The target is a bacterial peptidoglycan binding-like domain-containing protein.

Target sequence: MLLSLKQTLNQDSPADPNDVLQVKKALIKTGHYDLPDYGLTPYPDTILFTAIKNFQKDSGLKVNGIICPHGKTIAKLNEELNKENPGVKSPIIRCPQCGGPHGGSKGDLCPDCDAKS

Starting nanobody, numbered sequentially along the chain: QVQLVESVGGLVQPGDSLRLSCAASGPIDDDYLFAWFRQVPGKEREFVSHIYGRHNTKYADSVEGRFTISRDSAKRTVYLQMNTLAPEDTAAYYCAATDDLLGYLHLPEAYTSWGQGTLVTVSS

Here is the predicted structure of the unmutated complex.
Amino acid sequence: MLLSLKQTLNQDSPADPNDVLQVKKALIKTGHYDLPDYGLTPYPDTILFTAIKNFQKDSGLKVNGIICPHGKTIAKLNEELNKENPGVKSPIIRCPQCGGPHGGSKGDLCPDCDAKS
Amino acid sequence: QVQLVESVGGLVQPGDSLRLSCAASGPIDDDYLFAWFRQVPGKEREFVSHIYGRHNTKYADSVEGRFTISRDSAKRTVYLQMNTLAPEDTAAYYCAATDDLLGYLHLPEAYTSWGQGTLVTVSS
């Protein structure tokens, strides 16, 4: 899923809580933010802005800790997210009985159909 | 609705290895956190490991270095490779999933989807 921000994310401005969560998730996927045991919060924190700067540095971008909705950092994040999940069209394995997708092997019934058979 | 089905567990000897798999179906994407929990009768479900994305992994202290969680996004399958098994690893193992990362992720309450569990027995 492509990252889209409602507001510029920087340390000195109010941030949209969903923007914060989406950037944190993105940076976990790129390896720049560690998922805490207590889970994510929708609040900007110093660890988040350090992670943004580290991502910018690793990507050859201006290291300012700022992500603009249409800037180079968000574009690079989306490029890297696509590499992590390259939109590879893996075969969707479908239940031969109901046609529903499942994570099993080709020809296997999905859990619902298997339980009833 | 996300559905999870664990592989058949087994009876093994101390020191053996066993690999569990968890097949996921339904509306699953890269934003899902997958976990393994285990439960010994009379005790609460205990966190074993979780994986977010392809590479962000965490382990309980009791299994770190022996167990490895991994994921095959193409097959929508999560694995738990269990090496150097000991009798204290005997438990029912559960696969779990959530797309909400706001909760305390070592607690079962953070997870919205669960497998039915599979028994692993390590002989004493």
């Amino acid at each position: 899923m492509l990252l889209s921000l409602k507001q510029t994310l920087n340390q000195d401005s109010p941030a949209d809580p969903n923007d914060v969560l989406q950037v944190k998730k993105a940076l976990i996927k790129t390896g720049h933010y560690d998922l805490p045991d207590y889970g994510l919060t929708p609040y900007p924190d110093t660890i988040l802005f350090t992670a943004i700067k580290n991502f910018q540095k690793d990507s050859g971008l201006k290291v300012n800790g700022i992500i603009c909705p249409h800037g180079k950092t968000i574009a690079k994040l989306n490029e890297e997210l696509n590499k992590e999940n390259p939109g590879v069209k893996s075969p969707i394995i479908r239940c031969p009985q109901c046609g529903g997708p499942h994570g099993g092997s080709k020809g296997d019934l999905c859990p619902d159909c298997d339980a009833k058979s | 609705q996300v559905q999870l089905v664990e592989s058949v567990g087994g009876l093994v000897q101390p020191g053996d290895s066993l690999r569990l798999s968890c097949a996921a179906s339904g509306p699953i994407d890269d934003d899902y956190l997958f976990a393994w929990f285990r439960q010994v009768p009379g005790k609460e479900r205990e966190f074993v490991s979780h994986i977010y994305g392809r590479h962000n992994t965490k382990y309980a202290d009791s299994v770190e270095g022996r167990f490895t969680i991994s994921r095959d996004s193409a097959k929508r399958t999560v694995y738990l490779q269990m090496n150097t098994l000991a009798p204290e690893d005997t438990a029912a193992y559960y696969c779990a999933a959530t797309d909400d990362l706001l909760g305390y992720l070592h607690l079962p309450e953070a997870y919205t989807s669960w497998g039915q569990g599979t028994l692993v027995t390590v002989s004493s």

All structures and binding effects described here were computed, and none were measured.

The first design changed the binder's D to A at position 31, L to K at 101 and L to F at 105, and it underperformed badly in silico. In CDR1, D31 had formed a salt bridge with target K29. In CDR3, L101 had rested against target K25 and L40, and L105 against L35 and G39. Losing the bridge and putting a positive charge near K25 could both have hurt, but no reliable complex emerged to show it.

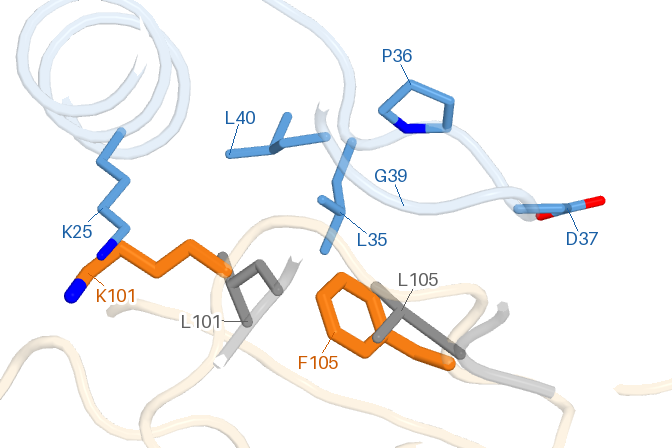
L to K at 101 and L to F at 105, overlaid on the earlier pose near target K25, L35 and L40, with old side chains gray, new ones orange and target residues blue. Throughout, dashed lines are the polar contacts of just the one model drawn; only those that persist from model to model count as bonds in the text.

Changing Y to W at position 52 and L to V at 101 gave a much poorer predicted binder. The CDR2 residue Y52 had lain against target K25, I28 and K29, where a ring can cover the nonpolar parts of a helix. Tryptophan is bulkier and valine has less reach than leucine, but the variant could not be placed with confidence, so the cause stayed open.

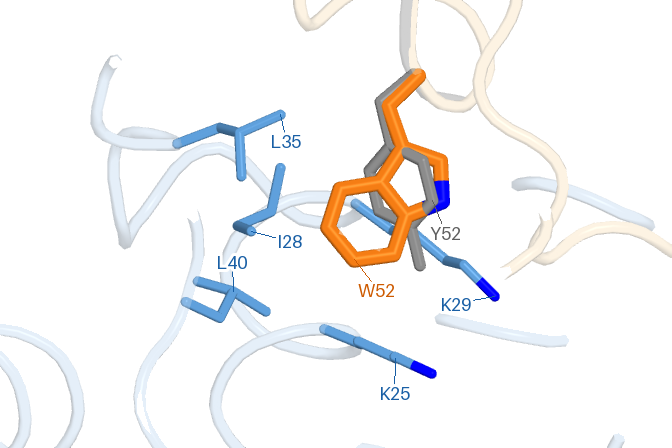
Y to W at 52, overlaid on the earlier pose beside target K25, I28 and K29.

With Y to W at position 52 and N to T at 56, the predicted effect was strongly negative. The binder's N56, also in CDR2, had touched target I28, so both changes affected the same patch. Again there was no dependable binding geometry.

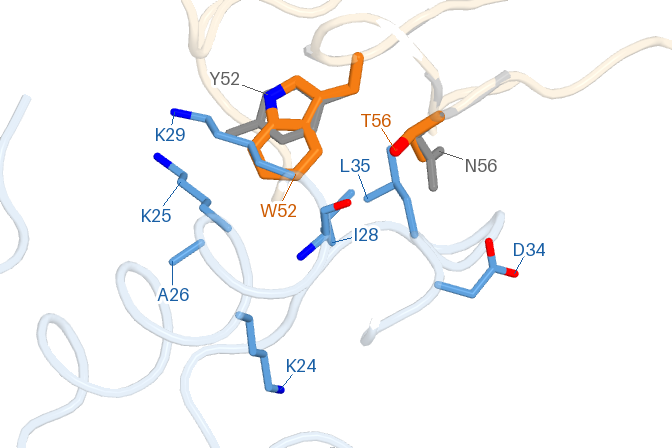
Y to W at 52 and N to T at 56, overlaid on the earlier pose near target K25, I28 and K29.

Pairing Y to W at position 52 with K to I at 58 was computed to be highly unfavorable, and left the binding mode uncertain. In CDR2, K58 had formed salt bridges with target D34 and D37 and a hydrogen bond to the L35 backbone, which isoleucine's side chain cannot do. Tryptophan was common to these last three setbacks and may be too large here, though it was never tested alone.

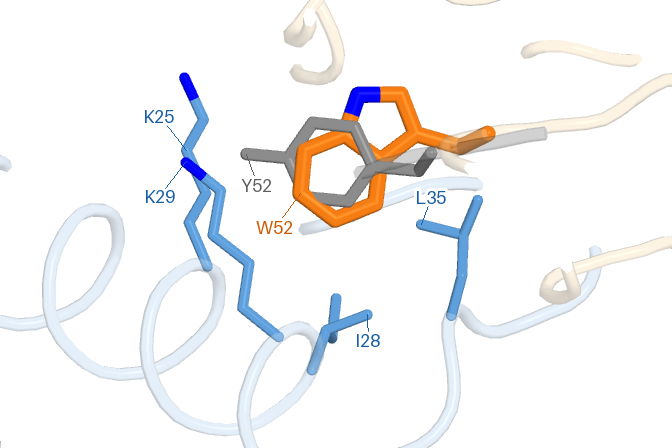
Y to W at 52, with target K25, I28, K29 and L35.

Next came D to F at position 30 and G to A at 103, with essentially no predicted effect. In CDR1, F30 traded a hydrogen bond to target N85 for packing against K29, L81 and N85, while A103 in CDR3 only grazed the target. The binder moved, losing the K58 bridge to target D34 and the L105 backbone bond to D37, so gains and losses may have cancelled. The starting nanobody remained the current lead.

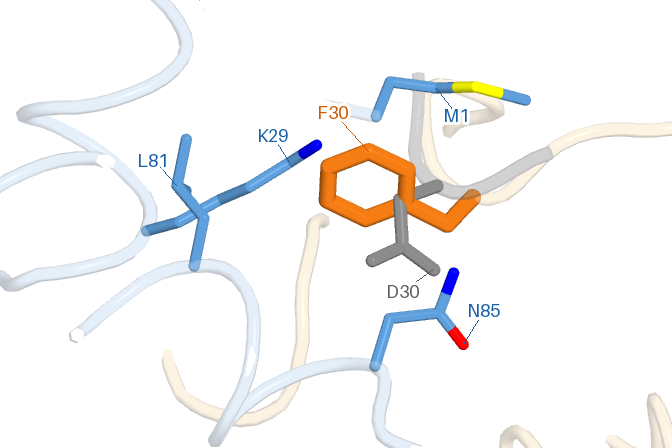
D to F at 30, with target K29, L81 and N85.

A design with R to Y at position 54, D to L at 99 and L to V at 102 performed about like the current lead in silico and was not kept. In CDR2, Y54 leaned on target P86 in place of arginine's hydrogen bond to the E84 backbone. In CDR3, L99 gained a backbone hydrogen bond to target K25, but the shorter V102 lost leucine's contact with L21 and T41.

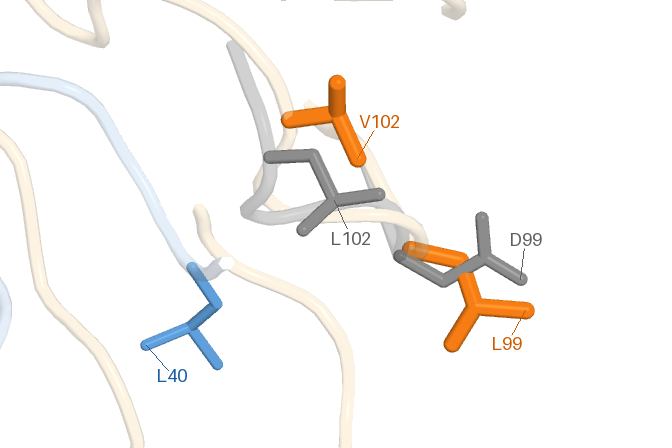
L to V at 102 and D to L at 99 near target L40, with the old binder overlaid on the new pose.

Changing H to T at position 55 and L to M at 102 produced a better predicted binder, which became the current lead. In CDR2, H55 had only brushed target E84, and T55 made no lasting contact. M102 settled against target L21, L40 and P42, a nonpolar patch that plausibly suits a long, flexible side chain. Neither change was isolated, and the gain came even though K58 lost its bridge to target D34.

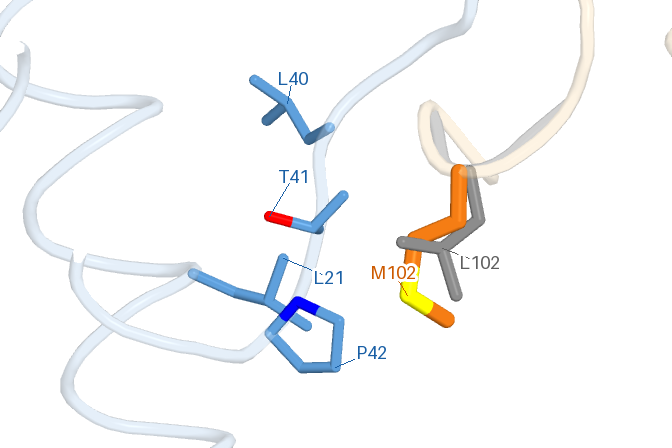
L to M at 102, with target L21, L40, T41 and P42.

The combination of L to F at position 101, M to S at 102 and L to I at 105 was computed to be unfavorable. F101 and I105 kept their backbone hydrogen bonds to target L40 and D37, and both touched L35. Small, polar S102 gave up methionine's nonpolar packing, a plausible cause, although the other changes and a shift in binding position could have contributed.

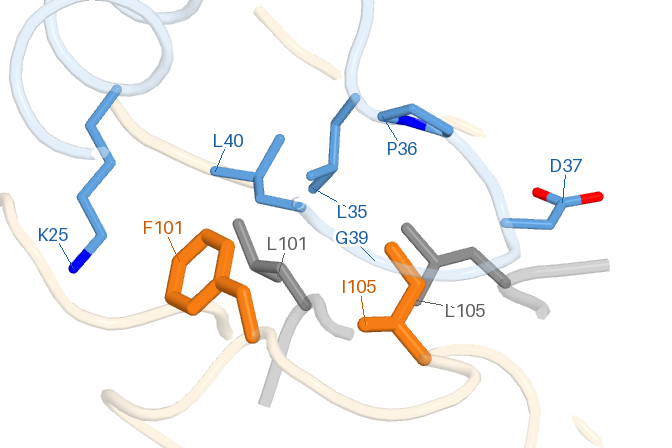
L to F at 101 and L to I at 105, with target L35, D37 and L40.

For H to L at position 106 alone, the predicted effect was positive, making this the current lead. At this CDR3 position histidine had been resting on target D37 without its original hydrogen bond, and leucine kept that contact. Neighboring L105 regained contact with target G39, so leucine may have helped seat the loop.

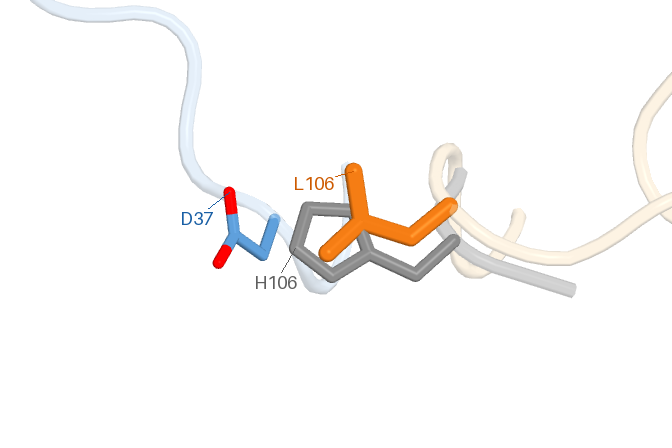
H to L at 106, beside target D37.

Going from Y to S at position 52 gave a far poorer predicted binder. Serine hardly reached target I28 and L35, leaving the ring's contacts with K25, I28 and K29 unreplaced. The nanobody shifted, picked up new framework contacts and lost D30's backbone bond to target K29. The ring therefore looked like an anchor.

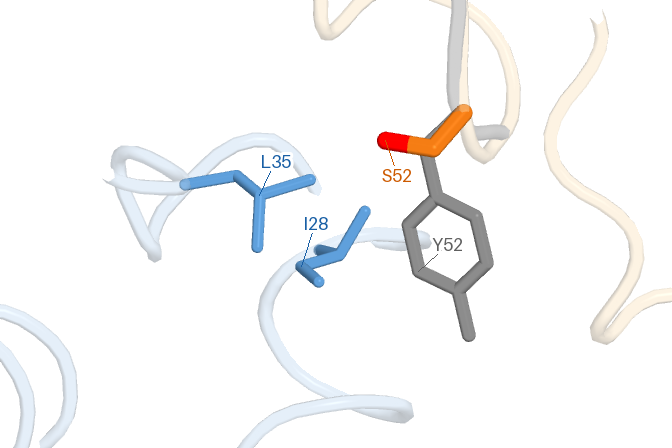
Y to S at 52 near target I28 and L35, with the old binder overlaid on the new pose.

The design carrying Y to F at position 52 and L to Y at 105 underperformed by a wide margin in silico. F52 held on to target I28 and K29 but lost K25, while Y105 kept leucine's contacts with L35, G39 and D37. The binder shifted, perhaps to accommodate the larger residue at 105, but the contacts did not explain so large a drop.

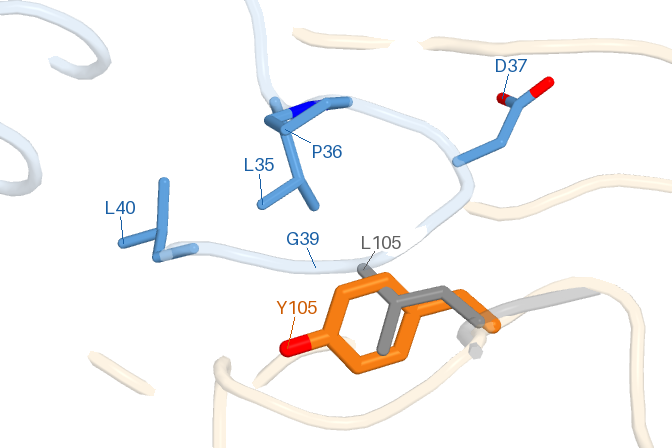
L to Y at 105 near target L35, D37 and G39, with the old binder overlaid on the new pose.

A lone change of L to M at position 33 had a negative predicted effect. Both versions of this CDR1 residue only skimmed target L35, yet the binder moved and L105 lost contact with target G39. Leucine may support the interface indirectly.

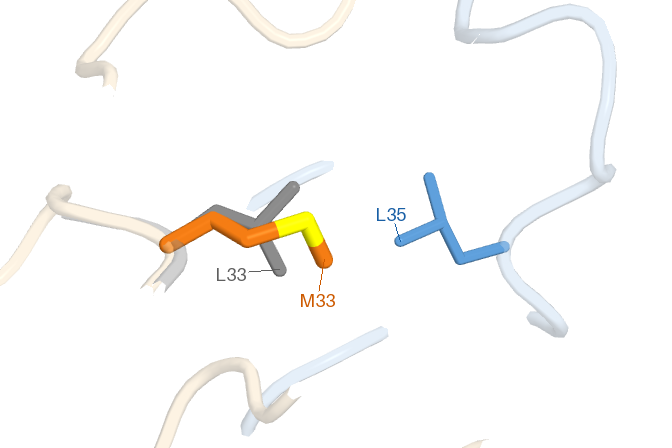
L to M at 33 near target L35, with the old binder overlaid on the new pose.

With R to V at position 54, the design outperformed the current lead in silico and replaced it. Arginine had by then been making only glancing contact with target E84 and N85. Valine nestled against N85 and V88, and as the binder shifted, its T55 also reached V88. A compact nonpolar side chain seemed to let CDR2 sit closer to this target loop.

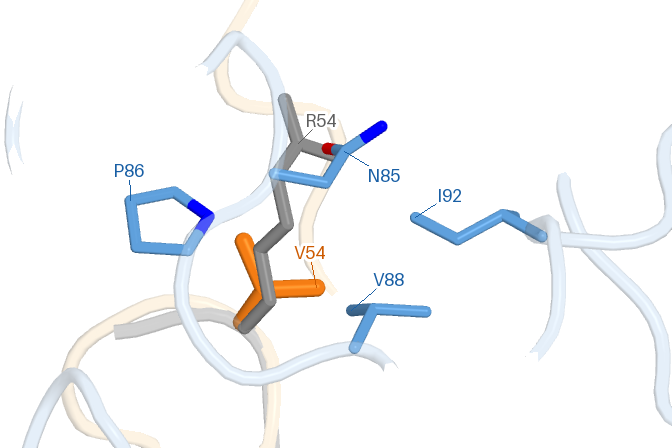
R to V at 54 near target N85, P86 and V88, with the old binder overlaid on the new pose.

Changing G to N at position 103 was computed to be neutral and was not carried forward. Where glycine had hovered by target D37 through G39, asparagine made a backbone hydrogen bond with G39. That extra bond brought no clear predicted benefit.

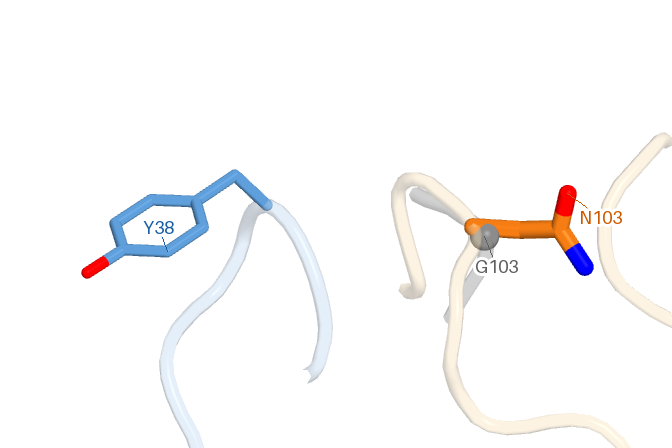
G to N at 103, beside target Y38.

D to S at position 29, D to S at 99 and Y to F at 104 together left predicted binding about the same, and the current lead stood. Position 29 in CDR1 stayed clear of the target, and S99 gained a backbone hydrogen bond to target K25. In CDR3, F104 lay against target D37 and Y38 just as tyrosine had, suggesting the hydroxyl was dispensable.

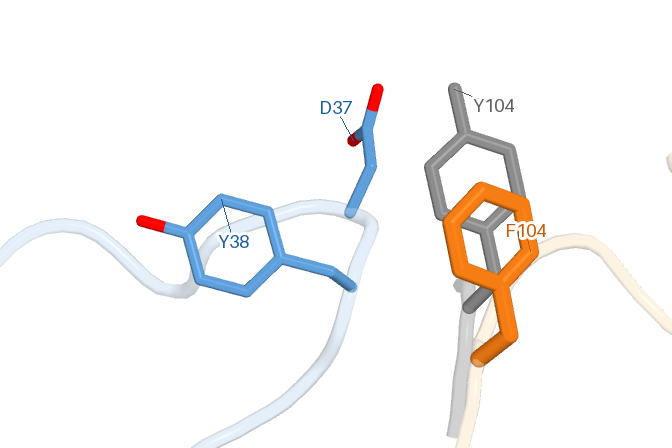
Y to F at 104, with target D37 and Y38.

The predicted effect of D to Q at position 29 was negligible, so it too was set aside. Neither residue made sustained contact with the target, which probably explains why removing the charge mattered little.

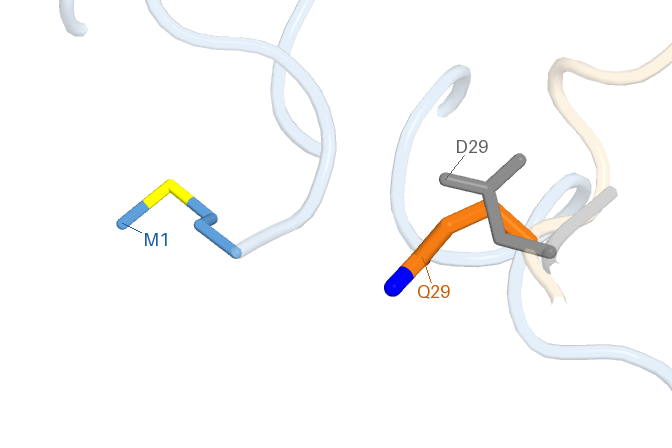
D to Q at 29, with target M1.

Combining D to V at position 29, K to R at 58 and G to K at 103 was computed to be favorable and gave a new current lead. V29 stayed out of contact, R58 preserved the salt bridge to target D37, and K103 formed a backbone hydrogen bond with G39. Asparagine had made that same bond without benefit, so arginine's broader charged group or the more positive overall charge may have mattered. No single change could be credited.

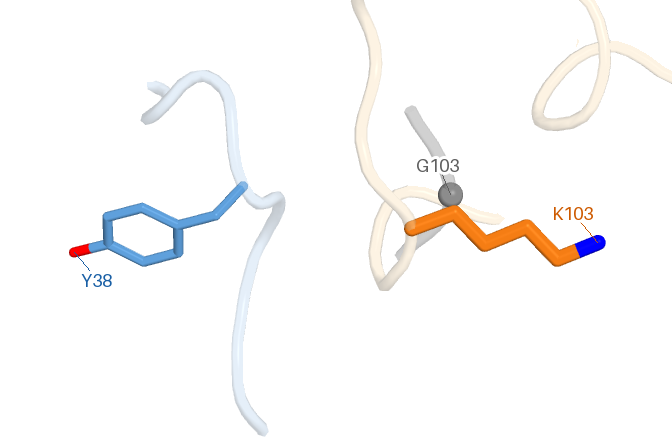
G to K at 103, beside target Y38.

On its own, Y to F at position 52 performed on par with the current lead in silico and was not adopted. Phenylalanine covered target K25, I28 and K29 as tyrosine did, so the ring appeared to matter more than the hydroxyl. This pointed to L to Y at 105 as the likelier cause of the earlier drop, although the surrounding sequence had since changed.

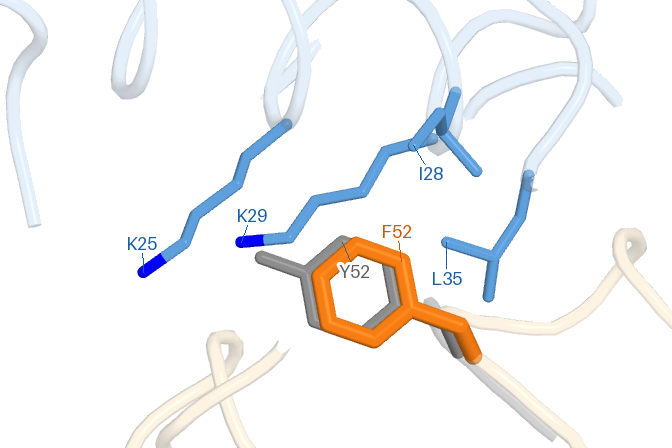
Y to F at 52, with target K25, I28, K29 and L35.

The best design overall was that last current lead, a far better predicted binder than the start, with a confidently modelled interface. It carried D to V at 29, R to V at 54, H to T at 55, K to R at 58, L to M at 102, G to K at 103 and H to L at 106.

Final sequence: QVQLVESVGGLVQPGDSLRLSCAASGPIVDDYLFAWFRQVPGKEREFVSHIYGVTNTRYADSVEGRFTISRDSAKRTVYLQMNTLAPEDTAAYYCAATDDLMKYLLLPEAYTSWGQGTLVTVSS

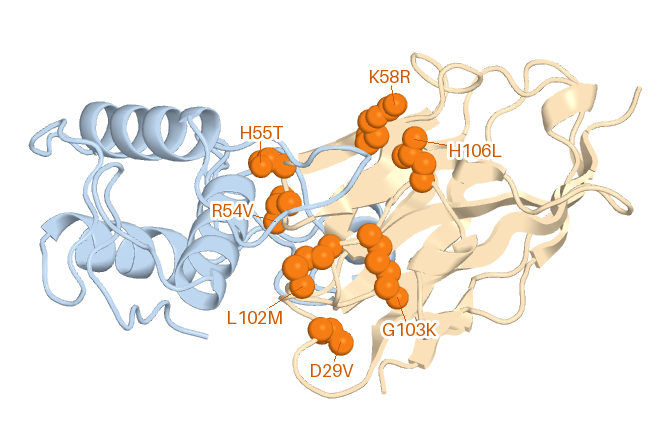
The final complex, with the target pale blue, the binder pale orange and side chains that differ from the start as orange spheres.

Against this target, the predictions favor a single aromatic ring, Y or F, at binder position 52 to cover target K25, I28 and K29, and a compact nonpolar residue at 54 against N85 and V88. The best design also kept an acid at 31 paired with target K29 and a base at 58 paired with D37.

In CDR3, they favor leucines at 101 and 105, which pack around target L35 and make backbone hydrogen bonds to L40 and D37. Methionine at 102 appears to suit target L21 and P42, while a ring at 104 and leucine at 106 rest on the loop around D37. Binder positions 29 and 103 look tolerant.

The predictions argue against serine at 52 and methionine at 33. Tryptophan at 52, large rings at 105, replacements for leucine at 101 and serine at 102 also look best avoided, though those were only tested alongside other changes.